# Side-chain substitutions in a minibinder against a DUF4145 protein

The surface this binder covers is mostly helical, with nonpolar side chains lying among charged and polar ones, and it takes in the target's N-terminus. The target is a DUF4145 domain-containing protein from Gammaproteobacteria. The binder, a 77-residue minibinder, meets it with two helices and a C-terminal loop.

Target sequence: MVSYDNTSKILQGESDRGAVLIAAAMLELGLEKLLSAKMLPSTTTKDPVFDNNGALGTFSSKIEMSYRLGLITKKQKDMFNIFRKIRNDFAHSADNISLDHSKIKDRLLAAINGHKAKDAFFNELQKAAPKLGIDANSINNDSVSIRMLFELIFGLEVEFLDIALMGVVRVKEKVA

Starting binder: MTIDEVIEEYKKALEENEKELKEKKKEYEDSLNTSGEEGVKKSRDDALRALFWVIVSEMTLKVLTRIRDEGDFDFLF

Co-folded model of the target and the binder:
């Protein structure tokens, strides 16, 4: 259950590419857990719906179905789809790309624009920053590194999926 | 796992995060006298990251307590 502590440490030690690939994998797993909790249980040990050739075998299909079943919000769906595209950029490029690359940075900032949980946590961070001797006015989207912003938001979203799992109400089996 | 067991795990996580914050705060304070610009920036970011996770732990505990006491799952969004 205390997965965010491990997430934070895992992401911090990685290159930008490593962090993006790992965060995307963690989000996909979180969505898979939500979907599995929502659907009738598989009769087999390995659920074929999540196989590579299954109906929910891709990150994209898990995002869409999670939204359509009411497990994530439209804002999460849109944000996760942008993250999926960023993950694809990092997975397909042989070059040393980074989160500071202007195209990638702009997509990330657009994906999190208006994110209420992000705003709430940044407000709390600003209030508490003086305890560290840090000027509260220096805490904003522009002064925090894009890598730190990425780690905070995606770590938070992975955590929210784990918490949301506790509230999932499974569909009812149709009985003849 | 029961909601009470989950709450207890998050209380432990909060204690660990508070300990991490104390360590990172000291590292940041020390870096102001001993490190170059890049080292100060790194230790500042580390301290802010540690503070963020303390805040997440605190808010998560409030949400979990509300779920336990009221059954309210609208907490995330």
């Amino acid at each position: 259950m205390v997965s965010y502590d491990n997430t934070s440490k895992i992401l911090q030690g990685e290159s930008d590419r490593g962090a993006v690939l790992i965060a995307a994998a963690m989000l996909e797993l979180g969505l898979e857990k939500l979907l599995s909790a929502k659907m009738l249980p598989s009769t087999t040990t390995k659920d074929p719906v999540f196989d590579n050739n299954g109906a929910l075998g891709t990150f994209s299909s898990k995002i869409e179905m999670s939204y359509r079943l009411g497990l994530i919000t439209k804002k999460q769906k849109d944000m996760f789809n942008i993250f999926r595209k960023i993950r694809n950029d990092f997975a397909h490029s042989a070059d040393n790309i980074s989160l500071d690359h202007s195209k990638i940075k702009d997509r990330l900032l657009a994906a999190i624009n208006g994110h209420k949980a992000k705003d709430a946590f940044f407000n709390e961070l600003q209030k508490a920053a003086p305890k560290l001797g840090i000027d509260a006015n220096s805490i904003n989207n522009d002064s925090v590194s894009i890598r730190m912003l990425f780690e905070l938001i995606f770590g938070l979203e992975v955590e929210f999926l784990d918490i949301a799992l506790m509230g999932v109400v499974r569909v009812k089996e149709k009985v003849a | 796992m029961t909601i009470d067991e989950v709450i207890e795990e998050y209380k432990k996580a909060l204690e660990e995060n508070e300990k991490e914050l104390k360590e990172k705060k000291k590292e940041y304070e020390d870096s102001l006298n001993t490190s170059g610009e890049e080292g100060v920036k790194k230790s500042r970011d580390d301290a802010l990251r540690a503070l963020f996770w303390v805040i997440v732990s605190e808010m998560t505990l409030k949400v979990l307590t509300r779920i336990r006491d009221e059954g309210d799952f609208d907490f995330l969004f």

All structures and binding outcomes described here are computed predictions, not measurements. Each step makes one substitution in the parent, meaning the best binder design so far.

## Step 1: V6F

What is the expected effect of V6F on binding? Essentially none, and the parent stays. In binder helix 1, V6 touches target M1 and M166. Phenylalanine keeps only M166, so the larger side chain brings no new partner.

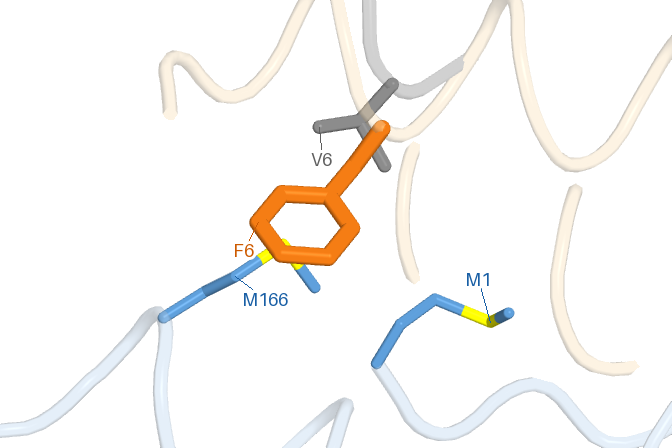
V6F near target M1 and M166, with the old side chain in gray, the new one in orange and target residues in blue. In every panel, a dashed line is a polar contact in that particular model; the description keeps to bonds found in a majority of the models.

## Step 2: E16R

Is E16R tolerated without loss of affinity? Yes, predicted affinity is about unchanged, though the substitution is not kept. E16, in binder helix 1, lies near the similarly negative target D5, and arginine turns that pairing into a salt bridge. Water may screen these charges enough to make the exchange unimportant.

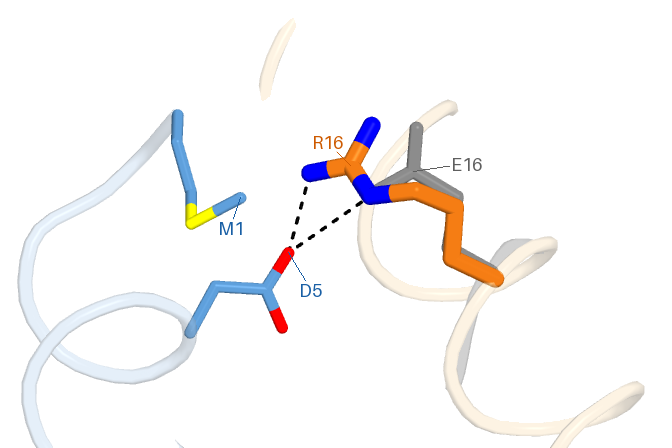
E16R with target M1 and D5.

## Step 3: L51F

Would L51F count as an affinity-maturing change? No, it is predicted to erode affinity severely, so leucine stays. From binder helix 2, L51 nestles against target L125, A128 and L132. With phenylalanine, the binder cannot be placed reliably, leaving no new contacts to interpret. The rigid ring may be too bulky for this nonpolar patch.

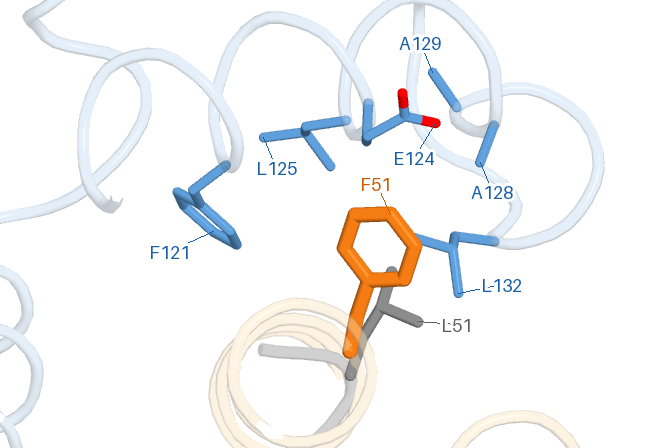
L51F among target residues including L125, A128 and L132.

## Step 4: F73W

What happens to binding in the F73W variant? It is predicted to rise greatly, and this variant becomes the parent. In the binder's C-terminal loop, both rings rest on target M166 and G167. Glycine has no side chain, so tryptophan's broader face may cover that spot more fully.

Contacts also shift elsewhere, which may contribute. Binder A47 gains target L132, and binder F52 gains target L125 and M148. Binder E16 moves away from target D5, while binder Y10 and L48 lose target Y4 and I139, respectively.

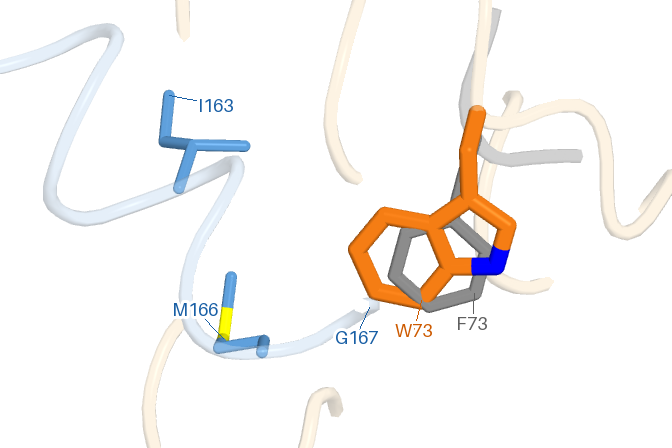
F73W with target I163, M166 and G167.

## Step 5: I55F

How is I55F expected to affect binding? It is expected to diminish binding sharply, and the parent stands. I55, in binder helix 2, fits against target F121, E124 and L125. Phenylalanine trades L125 for target A120 and L152. Binder Y10 regains target Y4, but binder I3, A47 and L48 all lose contacts, suggesting that making room for the ring disturbs the wider fit.

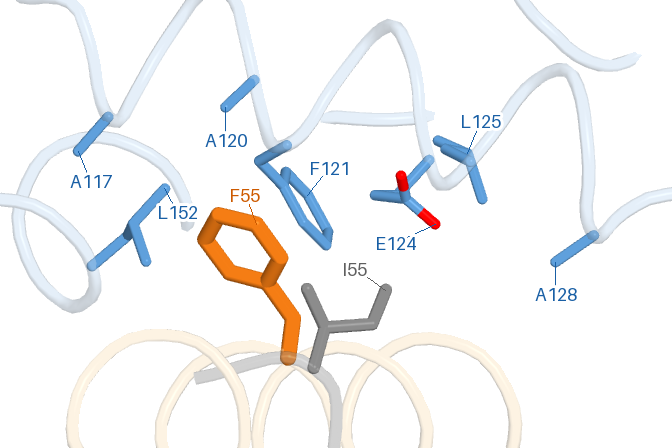
I55F among target residues including A120, F121, E124, L125 and L152.

## Step 6: A13M

Is A13M tolerated without loss of affinity? Yes, predicted affinity even improves, and A13M joins F73W in the parent. Before the change, A13 in binder helix 1 touches target V2. Methionine instead lies along target S3 and D5, and binder E9 picks up target M1. A longer, flexible, uncharged side chain seems to suit the target's N-terminal segment.

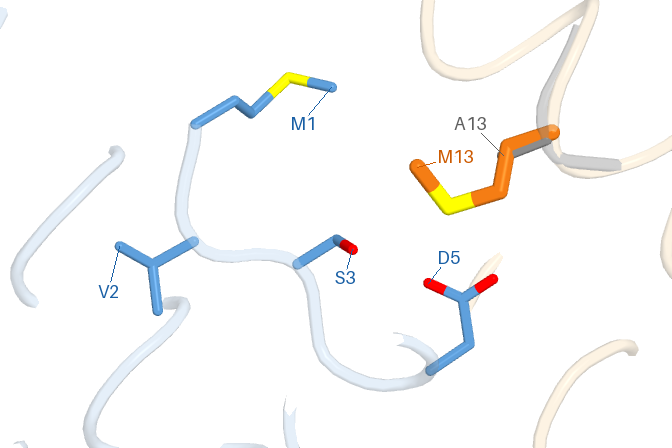
A13M with target M1, V2, S3 and D5.

## Step 7: R49Y

Would R49Y mature affinity? No, modelled affinity falls steeply, so arginine stays. R49, in binder helix 2, contacts target Q12 and M148 and forms a salt bridge with target E151. Tyrosine keeps M148 and hydrogen-bonds to E151, but has no charge to offer it. The missing salt bridge is a plausible cause, although other losses include the hydrogen bond from binder W53 to target S8.

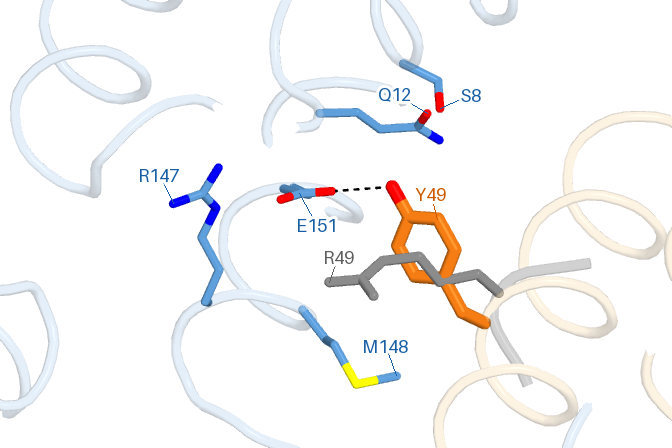
R49Y with target S8, Q12, R147, M148 and E151.

## Step 8: M13K

What happens to binding with M13K? It is predicted to drop a long way, and methionine is retained. Lysine leaves target S3 and D5 for target Y4, while binder Y10 loses target M1 and S3. No salt bridge forms with the nearby D5, so lysine may pay the cost of bringing a charge into the interface without a partner.

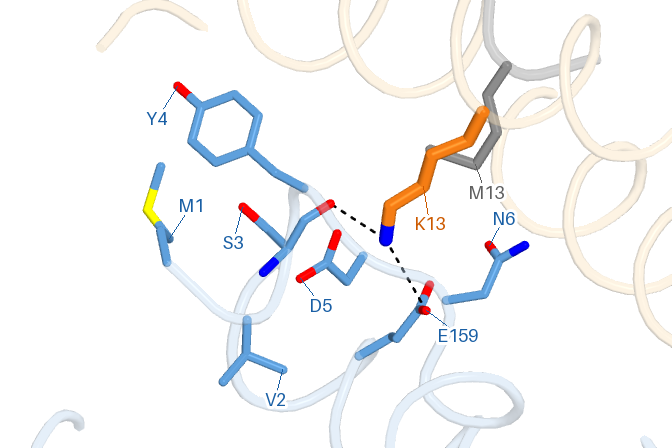
M13K among target residues including M1, S3, Y4 and D5.

## Step 9: I3V

What effect should I3V have on binding? Little or none is expected, and the parent is unchanged. Near the start of binder helix 1, isoleucine and valine both reach target M166. The methyl group that distinguishes them appears dispensable.

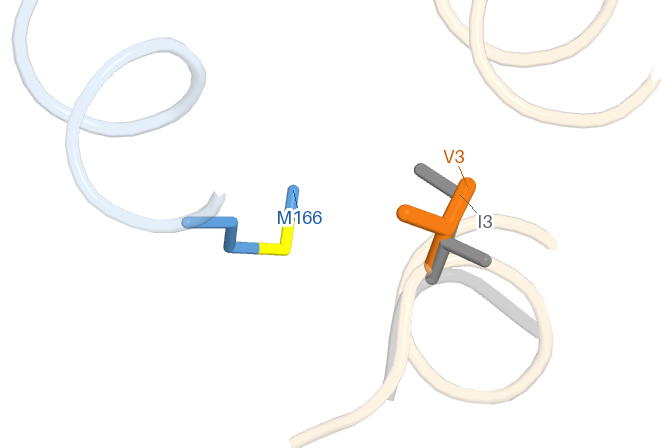
I3V beside target M166.

## Step 10: F52L

Can the binder take F52L without losing affinity? No, predicted affinity is lower, so phenylalanine stays. F52, in binder helix 2, sits among target F121, L125, V144 and M148. Leucine gains target L152 but gives up L125 and V144, probably filling this hydrophobic hollow less well. Farther off, binder Y10 moves its hydrogen bond from target E159 to D162.

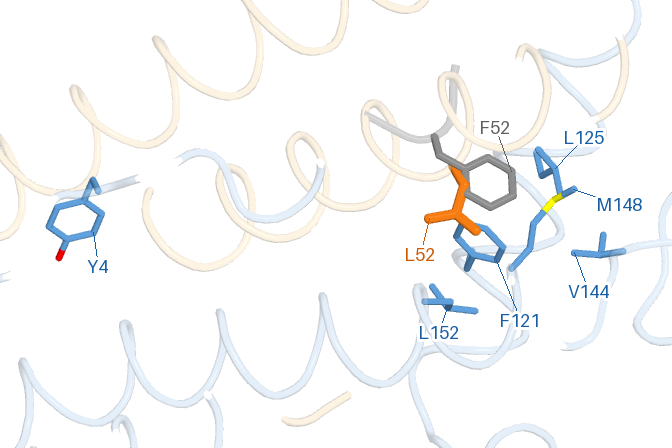
F52L among target residues including F121, L125, V144, M148 and L152.

## Step 11: L76I

Is L76I an affinity-maturing change? No, computed affinity stays flat, and the substitution is set aside. L76, in the binder's loop, touches target F160, whereas isoleucine makes no lasting target contact. That contact apparently contributes little.

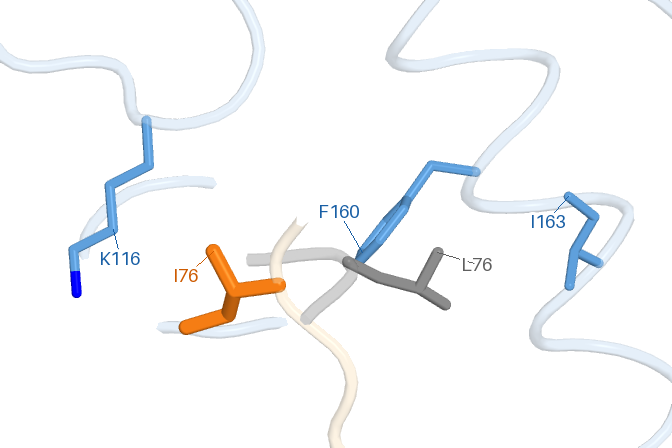
L76I with target K116, F160 and I163.

## Step 12: F52W

Where does binding go in the F52W variant? The prediction has it going far down, and the parent keeps F52. Tryptophan holds on to target F121 but exchanges L125, V144 and M148 for target F122 and L152. Binder R49 also loses target M148. Since both a smaller and a larger side chain fare worse, the hollow seems to select for phenylalanine's size and shape.

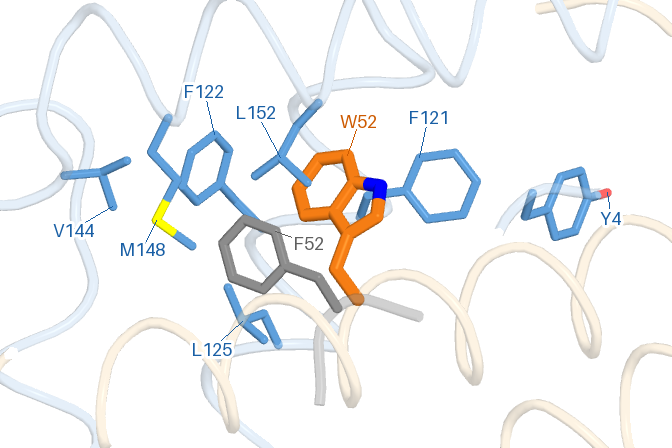
F52W among target residues including F121, F122, L125, V144, M148 and L152.

## Step 13: I3W

What is I3W expected to do to binding? No appreciable change is predicted, so isoleucine stays. Tryptophan keeps the contact with target M166 and adds target I163, but binder W73 loses M166. The two tryptophans may compete for the same surface, cancelling any gain.

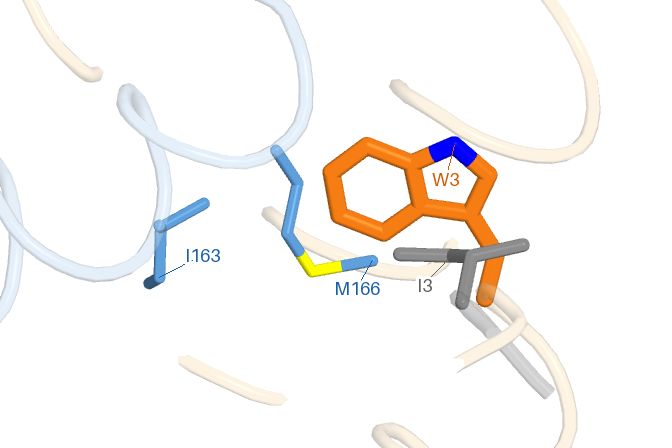
I3W with target I163 and M166.

## Step 14: I67V

Is I67V tolerated without loss of affinity? No, the predicted loss is large, and the parent remains. I67, in binder helix 2, only grazes target I163, and valine has no persistent target contact. Elsewhere, binder E9 loses target M1, and binder M13 and W53 lose target D5. The local contacts do not explain so large an effect; perhaps I67 supports the binder's own fold.

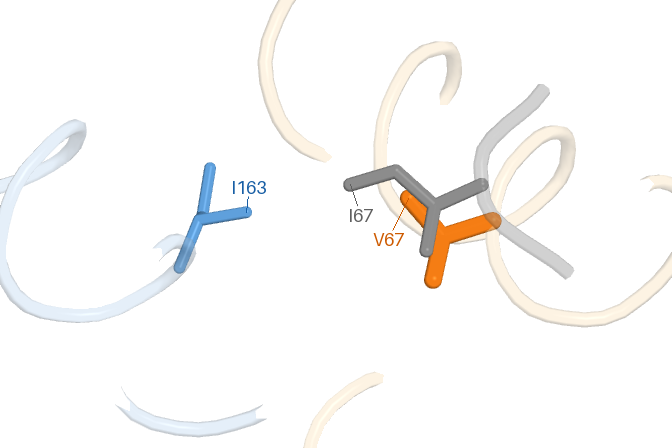
I67V near target I163.

## Step 15: W53R

Would W53R be considered affinity-maturing? Yes, it is predicted to mature affinity, and it enters the parent alongside A13M and F73W. W53, in binder helix 2, lies against target Y4, D5, S8 and K9 and hydrogen-bonds to S8. Arginine preserves all of this, adding a salt bridge to target D5 and a hydrogen bond to target Q12.

Binder N17 also gains a hydrogen bond to target D5, and binder E20 a salt bridge to target K9. This polar network plausibly outweighs arginine's closeness to the positive K9 and the contacts lost by binder V6 and E9.

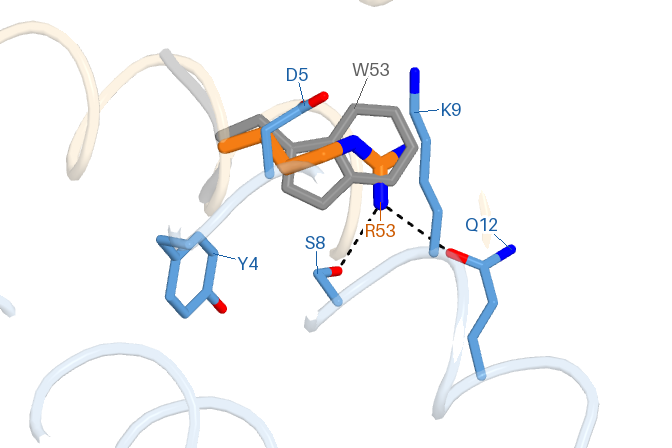
W53R with target Y4, D5, S8, K9 and Q12.

## Step 16: T60Y

What happens to binding in the T60Y variant? It is predicted to go down, so threonine stays. T60, in binder helix 2, touches and hydrogen-bonds to target E159. Tyrosine spreads over target L156, E159, F160 and I163, hydrogen-bonding instead to the backbone of L156 and F160, while binder I3 loses target M166. The wider coverage may not repay the lost E159 bond and the cost of fitting a ring.

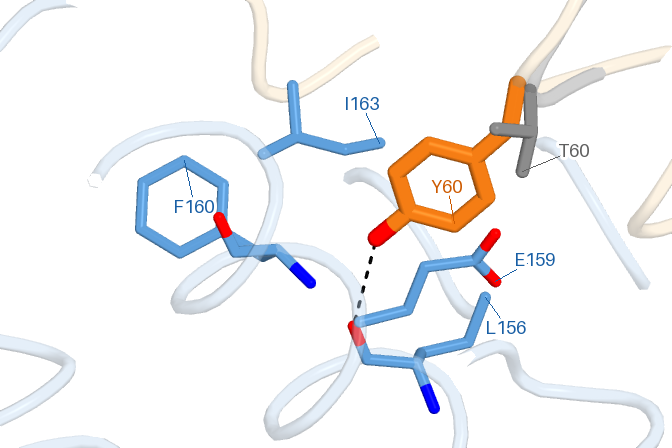
T60Y with target L156, E159, F160 and I163.

## Step 17: A47L

What is the expected effect of A47L? Binding is expected to stay much the same, and the parent is kept. In binder helix 2, alanine touches target L132, while leucine reaches target I134 instead. Binder L51 also loses target A128. This looks like an even exchange of nonpolar contacts.

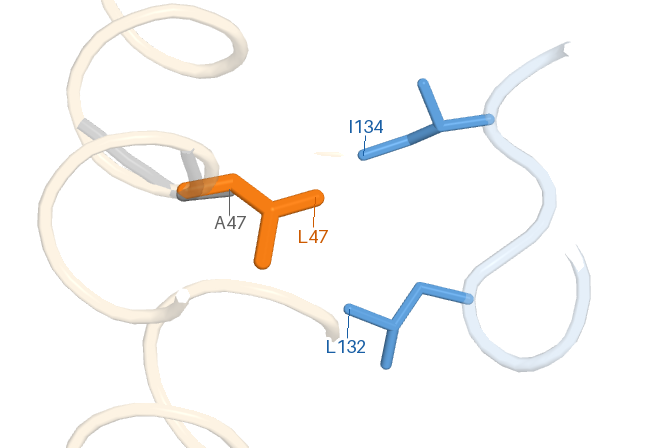
A47L with target L132 and I134.

## Step 18: L21Y

Is L21Y tolerated without loss of affinity? Yes, modelled affinity holds about level, though the substitution is not carried forward. L21, in binder helix 1, only brushes target L132, and tyrosine settles against it. Binder M59 gains target E124 as binder L51 loses target A128, so gains and losses may balance.

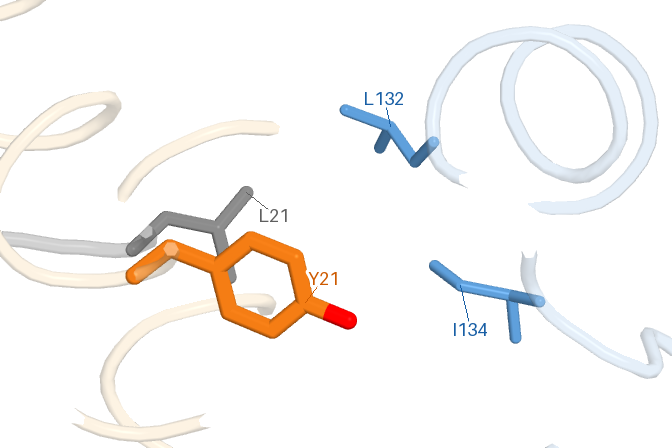
L21Y with target L132 and I134.

## What this target wants from a binder

The best design carries A13M, W53R and F73W. It is predicted to bind far better than the starting binder, and its interface is modelled with confidence.

Final binder: MTIDEVIEEYKKMLEENEKELKEKKKEYEDSLNTSGEEGVKKSRDDALRALFRVIVSEMTLKVLTRIRDEGDWDFLF

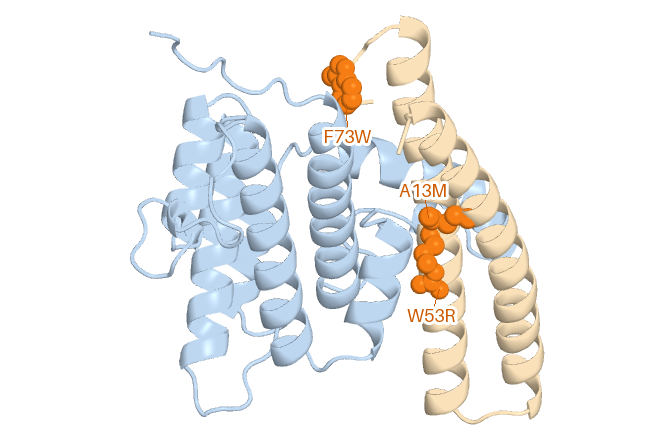
The final complex, with the target in pale blue, the binder in pale orange and the A13M, W53R and F73W side chains as orange spheres.

The predictions favor a close nonpolar fit between binder helix 2 and the target surface around F121, L125, L132 and M148. Among the residues tried, that means leucine at binder position 51, phenylalanine at 52 and isoleucine at 55. The polar surface alongside favors arginines, with binder R49 paired to target E151 and binder R53 to target D5, S8 and Q12. The small hydroxyl-bearing binder T60 suits target E159.

Beyond this core, the predictions favor an uncharged methionine at binder position 13, a broad tryptophan at 73 over target M166 and G167, and, for less clear reasons, isoleucine at 67. The substitutions tried at binder positions 3, 6, 16, 21, 47 and 76 make little predicted difference.

The binder changes to avoid, on these predictions, are aromatic rings at 51, 55 and 60, resizing 52, removing the charge at 49, placing lysine at 13 and shortening 67. An added contact or salt bridge is not enough by itself: weigh it against what the rest of the interface gives up.